# Designing a minibinder for a CdiI immunity protein

The target is a CdiI immunity protein domain-containing protein from Pseudomonadota, or possibly one domain of it. Its site is mostly helical and mixes hydrophobic side chains with polar and charged ones, several of them acidic.

Target sequence: MSNDRFDQELFQRIDEVLLYHWDPDGIARDPVEREHYASFVPEIFSALLDDADGQRVMEILLLLETEFLGLSPRPSHARRVADILVDWRAVLEHKYTGASSY

Starting minibinder, 93 residues: KMSAKEKIEALARMLDSGAKNASSSERFIASLKRFIEFVKSLSNADEEVKREIYEALVEVLEELEEVSEENKEEIEELKEELEELKERVYEEA

Predicted starting complex, target first:
């Protein structure tokens, strides 16, 4: 994980996915709160890189829903969000390792 | 699969990251209260691990206190509760 542009773009995409696709607090309609889930992004980043199929990401999302946010867990939704994140990781890996980053 | 220890460490890291965001202090405090209840509910967890977690949470609250005036009374109440929890663990060890 030594490519600064990869890291920066993946962080941005995680932040966007948490806000616009996960959004358990329902705040996506108010764009002034774009950093609402920002404190979760580093943990999701690490989990996404540690687990190829996004299982750890899904488990973290469920944990946040129940133990941080006090909500009923939504396993099918968390799986779909993790899949979106895995797809972004694959896209960005291809962008920065399959092509020259000159 | 995430172990109980891994879950606690992940939640603690996310709490530490959130403590520096004054604009979310009220929501952060609510999440921290839920985390404390989660740790208290771990009847099989090592009591020394619980004490270390409570001590780390006091440090998080001190960071939050530096950036937020709005929730000062709740922060002080939580600090008192954590100190009591730390002392109970020490006495039972």
């Amino acid at each position: 994980m030594s490519n600064d542009r990869f890291d920066q773009e993946l962080f941005q995409r995680i932040d966007e996915v948490l806000l616009y696709h996960w959004d358990p607090d329902g705040i996506a309609r108010d764009p002034v709160e774009r950093e609402h889930y920002a404190s979760f992004v580093p943990e999701i980043f690490s989990a996404l890189l540690d687990d190829a199929d996004g299982q750890r990401v899904m488990e973290i999302l469920l944990l946040l829903e129940t133990e941080f946010l006090g909500l009923s867990p939504r396993p099918s939704h968390a799986r779909r969000v993790a899949d979106i994140l895995v797809d972004w990781r694959a896209v960005l890996e291809h962008k920065y390792t399959g092509a020259s980053s000159y | 699969k995430m172990s109980a220890k891994e879950k606690i460490e992940a939640l603690a890291r996310m709490l530490d990251s959130g403590a520096k965001n004054a604009s979310s202090s009220e929501r952060f405090i609510a999440s921290l209260k839920r985390f404390i209840e989660f740790v208290k509910s771990l009847s099989n967890a090592d009591e020394e691990v619980k004490r270390e977690i409570y001590e780390a949470l006091v440090e998080v609250l001190e960071e939050l206190e530096e950036v937020s005036e709005e929730n000062k009374e709740e922060i002080e109440e939580l600090k008192e509760e954590l100190e009591e929890l730390k002392e109970r663990v020490y006495e039972e060890a």

All structures and outcomes here are computed predictions, and none has been tested by experiment. Each design adds a mutation to the incumbent, the best binder so far, and only a mutation that improves on it is carried forward. The starting binder has no reliable placement on the target.

## The binder's N-terminal loop and first helix

Q: M2L changes the binder's Met2, a loop residue with no dependable contacts yet. Should this design be expected to bind worse than the incumbent?

A: No, it is predicted to bind about as well. The binder still has no settled position, so contacts cannot explain the result. The mutation is set aside.

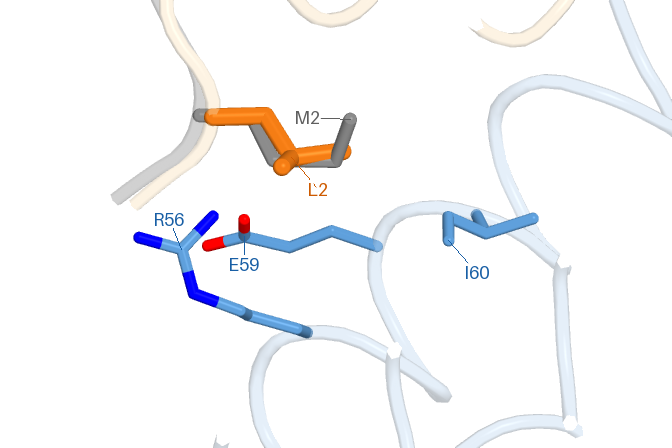
M2L is shown with target Arg56, Glu59 and Ile60, with the old side chain gray, the new one orange and the target's residues blue. The close-ups each come from a single predicted structure, whose polar contacts are dashed; some don't hold up in repeat predictions, and the text doesn't count them.

Q: The binder's Met14, in helix 1, also has no assignable partners. Should I expect M14I to leave binding as it is, or change it?

A: Expect little change, so Met14 stays. Ile14 does settle against target Phe40, Glu43, Leu64 and Phe68, a largely hydrophobic patch, but these contacts bring no clear advantage.

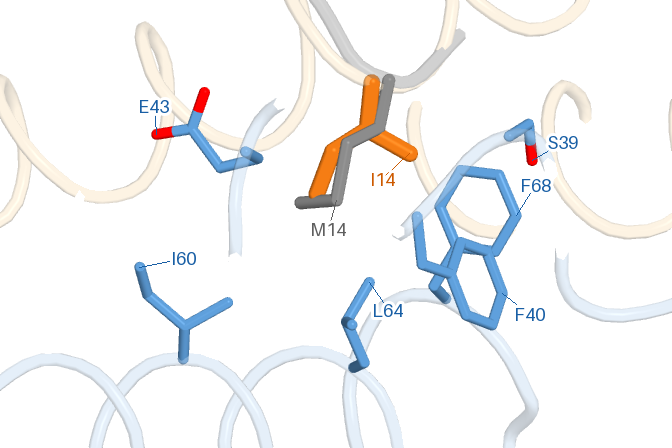
M14I is shown with target Phe40, Glu43, Leu64 and Phe68.

Q: The binder's Ala10 lies in helix 1, likewise without defined contacts. Can you tell me whether A10I affects predicted binding?

A: It seems to: modelled binding improves, and this design becomes the incumbent. Ile10 rests against target Glu43, Ile60 and Leu63. Its larger, branched side chain probably covers hydrophobic surface that alanine's methyl group cannot reach.

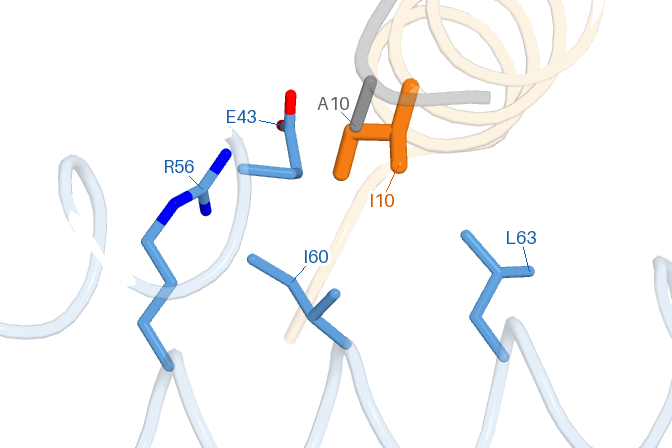
A10I is shown with target Glu43, Arg56, Ile60 and Leu63.

Q: Next along the helix, the binder's Leu11 touches target Leu63, Glu67 and Phe68. Does L11A gain or lose predicted affinity compared with the incumbent?

A: It loses a great deal of predicted affinity and is dropped. The binder can no longer be placed reliably, which suggests that leucine's nonpolar bulk helps anchor helix 1.

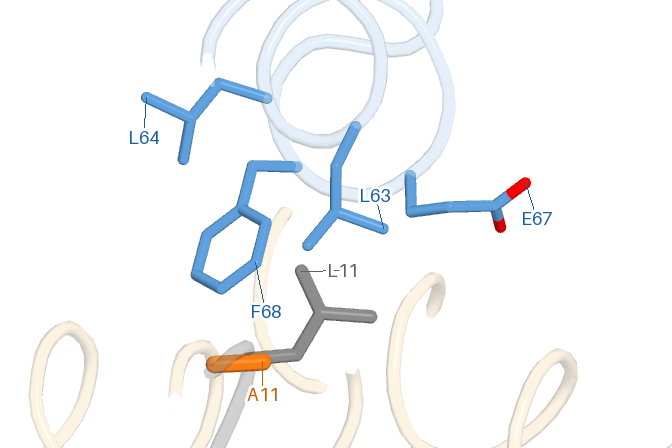
L11A is shown with target Leu63, Leu64, Glu67 and Phe68.

Q: With Ile10 present, the binder's Met2 lies against target Glu59 and Ile60. Does M2L strengthen modelled binding in this setting?

A: Yes, binding is predicted to strengthen, and Leu2 joins Ile10 in the incumbent. It keeps both contacts and adds a hydrogen bond from its backbone to Glu59. The less flexible leucine may seat the loop better, a benefit that perhaps appears only once the binder has a defined position.

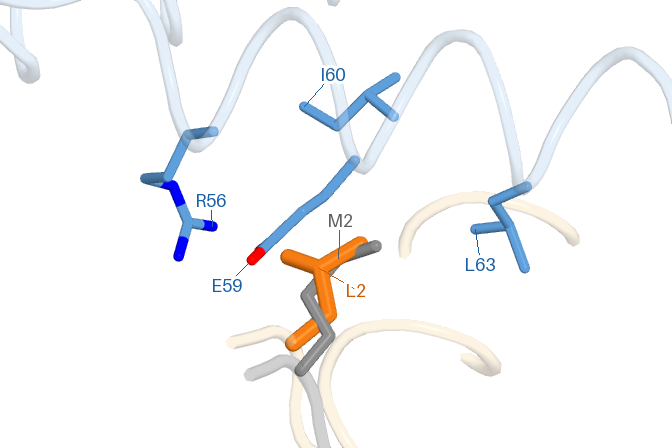
M2L is shown with target Arg56, Glu59, Ile60 and Leu63.

## The middle and far end of binder helix 1

Q: The binder's Ser17 only grazes target Ser39. Is the S17N design expected to bind worse than the incumbent?

A: No, predicted binding is about the same, and Ser17 stays. Asn17 makes no lasting contact with the target, so this position at the rim probably contributes little with either polar side chain.

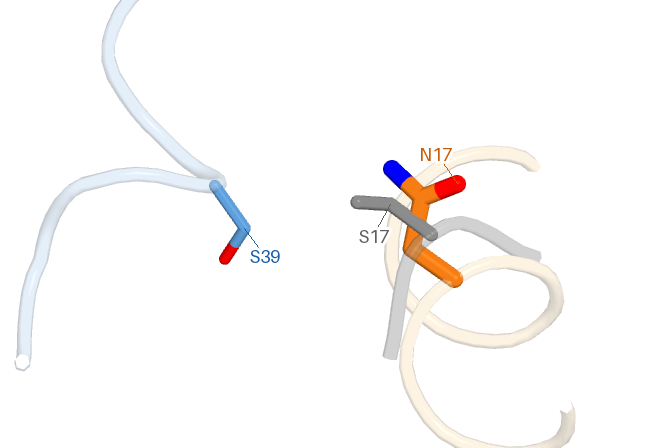
S17N is shown with target Ser39.

Q: The binder's Met14 now meets target Phe40, Glu43, Leu64 and Phe68. Should I expect M14V to leave binding intact, or change it?

A: Expect it to stay intact, leaving the incumbent in place. Val14 gives up Glu43 but keeps the hydrophobic partners, while binder Ser17 settles against target Ser39. Taken with M14I, this suggests that the patch accepts several nonpolar shapes.

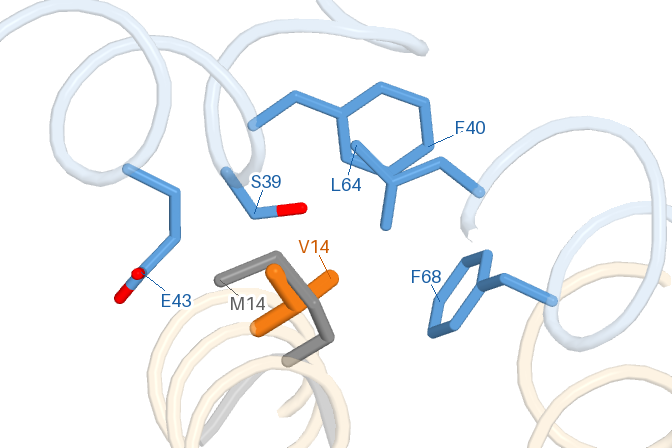
M14V is shown with target Ser39, Phe40, Glu43, Leu64 and Phe68.

Q: L11V shortens the binder leucine that contacts target Leu63, Glu67 and Phe68. Does that affect computed binding?

A: It seems to: computed binding weakens sharply, and Leu11 stays. No dependable binding position remains. Valine is hydrophobic too, but it branches close to the backbone and probably lacks the reach needed here.

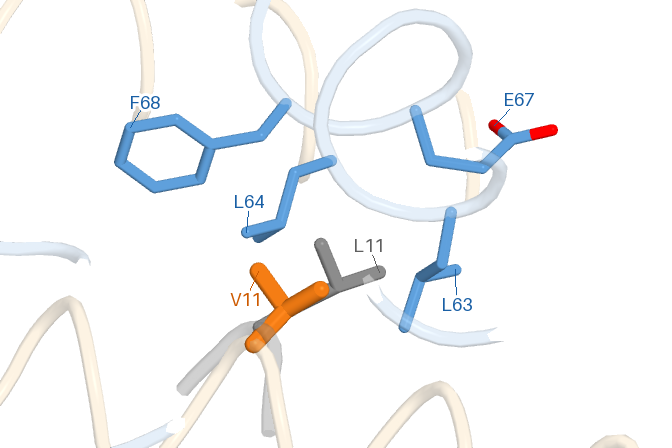
L11V is shown with target Leu63, Leu64, Glu67 and Phe68.

Q: L11F replaces the same leucine, beside target Leu63, Glu67 and Phe68, with an aromatic residue. Does the design gain or lose predicted affinity?

A: It loses predicted affinity heavily and is discarded. Again the binder's placement becomes uncertain. Since smaller and larger side chains both fare badly, the position seems to need leucine's particular size and shape.

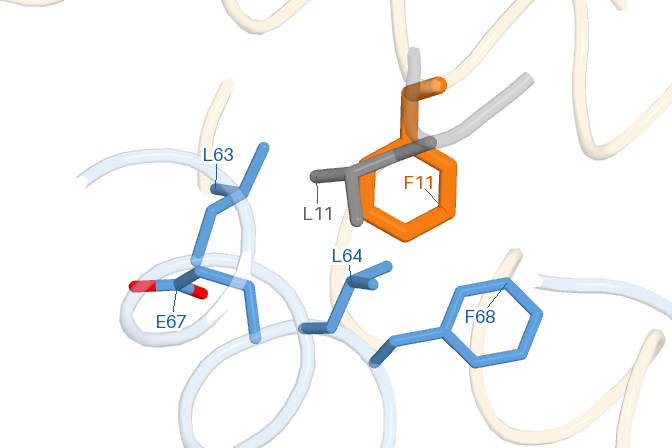
L11F is shown with target Leu63, Leu64, Glu67 and Phe68.

## The binder's second helix and N-terminus

Q: The binder's Arg34, in helix 2, lies along target Glu67, Leu69 and Gly70 and hydrogen-bonds to the backbone of Phe68. Does R34M strengthen predicted binding?

A: No, predicted binding gets weaker, so Arg34 stays. Met34 touches only Gly70. Backbone carbonyls near the end of a target helix are often free to accept hydrogen bonds, and the loss likely reflects methionine's shorter reach and lack of a side-chain donor.

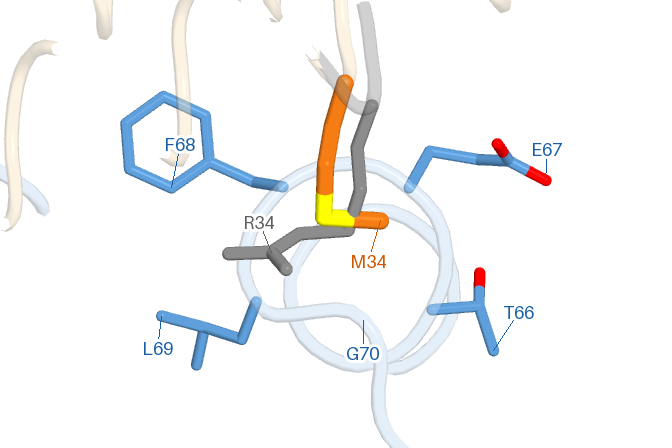
R34M is shown with target Thr66, Glu67, Phe68, Leu69 and Gly70.

Q: The binder's Lys1, in the N-terminal loop, hydrogen-bonds through its backbone to target Glu59. Should K1A be expected to bind worse than the incumbent?

A: No, modelled binding is about equal, and the mutation is not kept. Ala1 makes the same backbone bond, which probably explains why the lysine side chain is not missed.

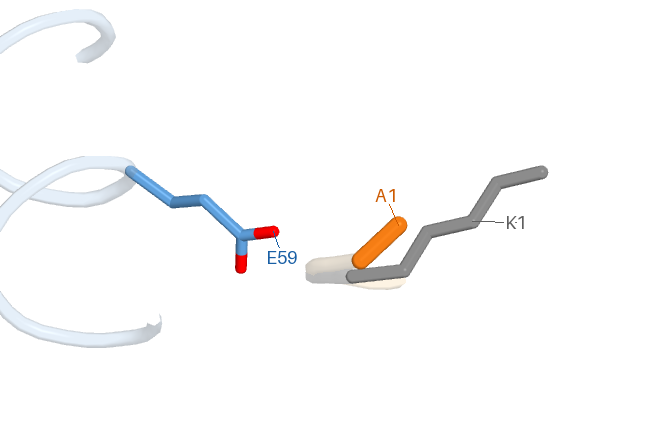
K1A is shown with target Glu59.

Q: K1R puts arginine in place of that lysine, whose backbone bonds to target Glu59. Should I expect binding to stay intact, or change?

A: It is predicted to stay intact, and Lys1 remains. Arg1 leans against Glu59 without the hydrogen bond. With lysine, alanine and arginine faring alike, positive charge here appears to add little despite the acidic surroundings.

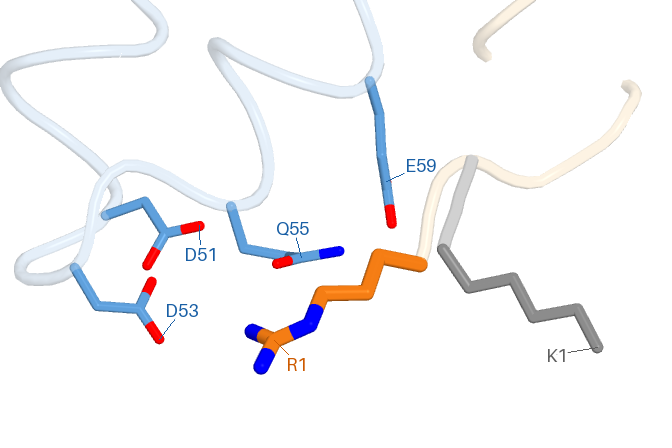
K1R is shown with target Asp51, Asp53, Gln55 and Glu59.

Q: The binder's Ser31, in helix 2, touches target Phe68 and hydrogen-bonds to its backbone. Can you tell me whether S31V affects modelled binding?

A: It seems to: modelled binding weakens, and Ser31 is retained. Val31 still touches Phe68 but has no hydroxyl for the hydrogen bond. As at binder position 34, nonpolar contact apparently cannot replace a bond to this stretch of backbone.

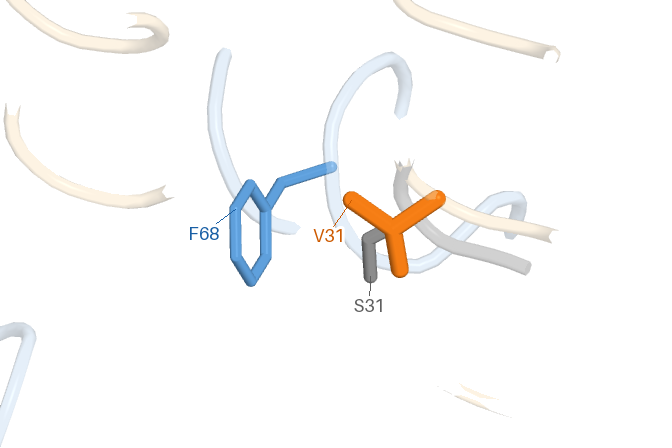
S31V is shown with target Phe68.

Q: The binder's Leu2 contacts target Glu59 and Ile60, and its backbone bonds to Glu59. Does L2A gain or lose computed affinity?

A: It loses computed affinity by a wide margin, so Leu2 stays. The binder no longer adopts a trustworthy position. Alanine could in principle make the same backbone bond, so the likely cause is the missing hydrophobic bulk that both leucine and methionine supply.

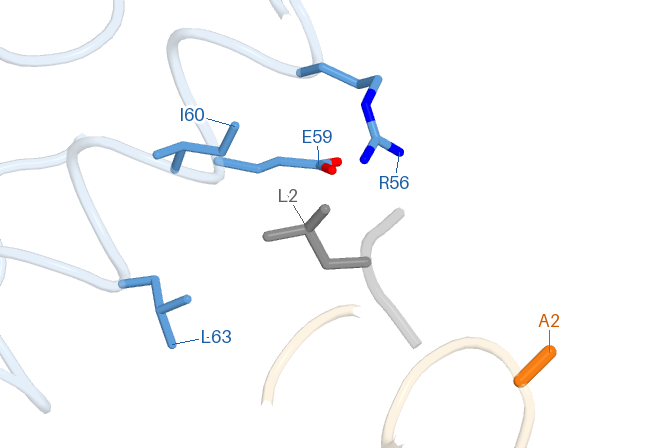
L2A, laid onto the earlier design's pose, is shown with target Arg56, Glu59, Ile60 and Leu63.

## Binder helix 4 and the contact face of helix 1

Q: The binder's Lys79, in helix 4, makes no consistent contact with the target. Does K79M strengthen predicted binding?

A: Yes, predicted binding strengthens greatly, and Met79 joins Leu2 and Ile10 in the incumbent. Met79 has no regular target partner either. Elsewhere, binder Leu2 gains contact with target Leu63, and binder Met14 loses target Glu43. These small shifts do not explain so large a gain, though an effect on the binder's own fold is possible.

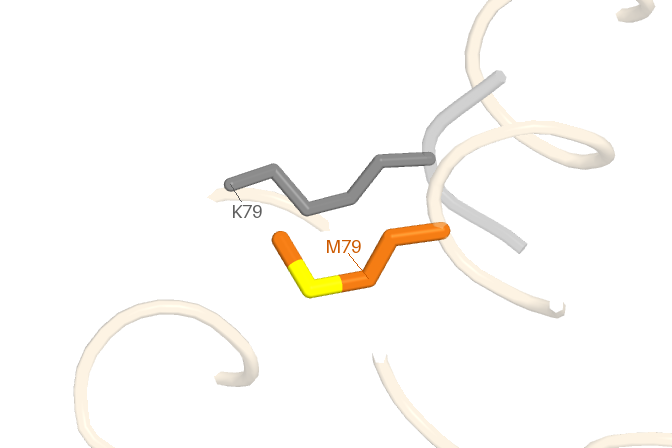
K79M is shown with the old binder laid onto the new pose and no target residue close enough to draw.

Q: In this incumbent, the binder's Leu11 still meets target Leu63, Glu67 and Phe68. With Met79 present, is L11V expected to bind worse?

A: Yes, it is predicted to bind far worse and is dropped. The binder keeps a defined position this time, but Val11 reaches only Leu63, and binder Leu2 loses its own contact with that residue. This supports the idea that valine is too short to span the patch.

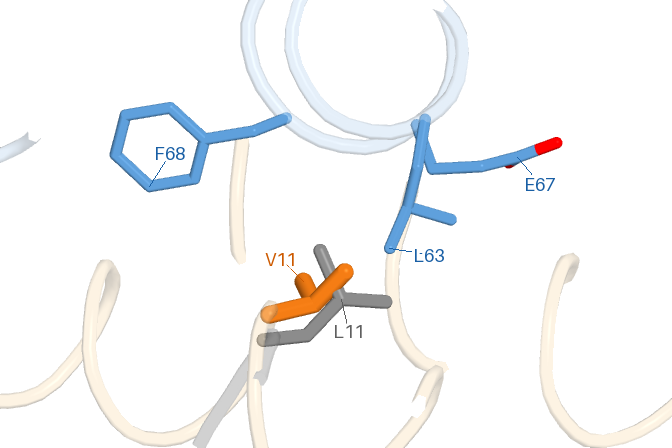
L11V is shown with target Leu63, Glu67 and Phe68.

Q: The binder's Gly18, in helix 1, has no persistent target contact. Should I expect G18K to leave binding intact, or change it?

A: Expect it to remain about the same, so Gly18 stays. Lys18 hydrogen-bonds to the backbone of target His36 and touches Ser39 and Phe68, while binder Arg27 moves its salt bridge from target Asp25 to Glu33. The cost of ordering a flexible lysine may offset the added contacts.

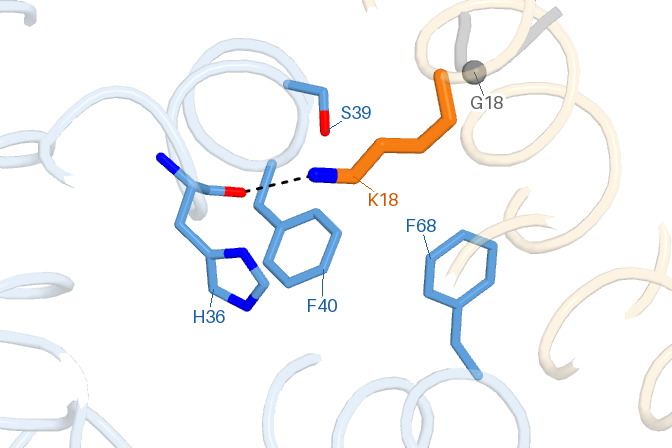
G18K is shown with target His36, Ser39, Phe40 and Phe68.

Q: The binder's Ile10 sits against target Glu43, Ile60 and Leu63. Can you tell me whether I10Y affects predicted binding?

A: It seems to: predicted binding weakens severely, and Ile10 is kept. The binder loses its reliable placement. Tyrosine's ring and polar hydroxyl probably fit poorly in a space that alanine underfills and isoleucine suits.

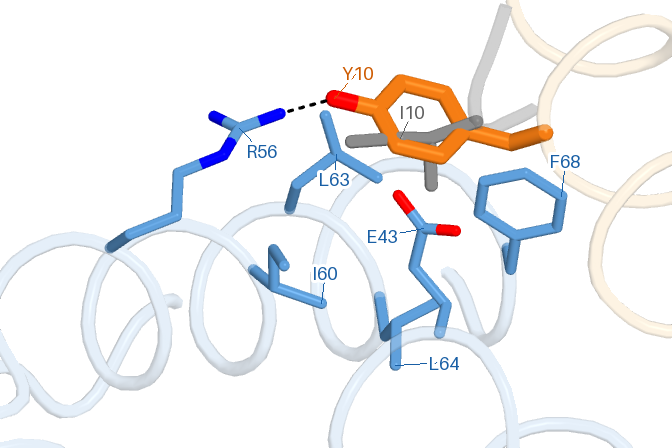
I10Y is shown with target Glu43, Arg56, Ile60, Leu63, Leu64 and Phe68.

## The interface as a whole

The best design carries A10I, M2L and K79M. It is predicted to bind far better than the starting binder, and its interface is modelled with confidence.

Final sequence: KLSAKEKIEILARMLDSGAKNASSSERFIASLKRFIEFVKSLSNADEEVKREIYEALVEVLEELEEVSEENKEEIEELMEELEELKERVYEEA

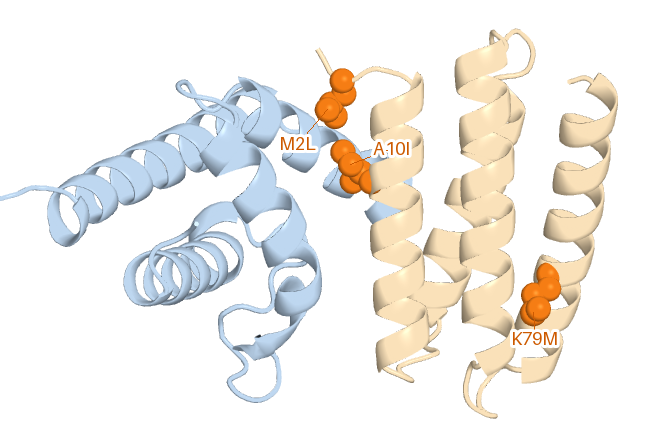
The whole final complex is shown with the target pale blue, the binder pale orange and the side chains changed by M2L, A10I and K79M as orange spheres.

The predictions favor a row of hydrophobic binder side chains over target Phe40, Ile60, Leu63, Leu64 and Phe68. Among the residues tried, leucine does best at positions 2 and 11 and isoleucine at 10, while position 14 accepts methionine, valine or, in the starting binder, isoleucine. Away from the interface, methionine is strongly favored over lysine at 79, for reasons the contacts leave open.

Beside the hydrophobic row, the predictions favor hydrogen-bond donors, the binder's Ser31 and Arg34, facing the backbone of target Phe68. Binder Glu6, Arg13 and Arg27 form modelled salt bridges with target Arg56, Glu43 and Asp25, respectively, although no mutation tests their worth. The changes tried at binder positions 1, 17 and 18 make little difference.

The predictions argue against alanine at binder positions 2, 10 or 11, valine at 11, aromatic rings at 10 or 11, and nonpolar replacements for the donors at 31 and 34.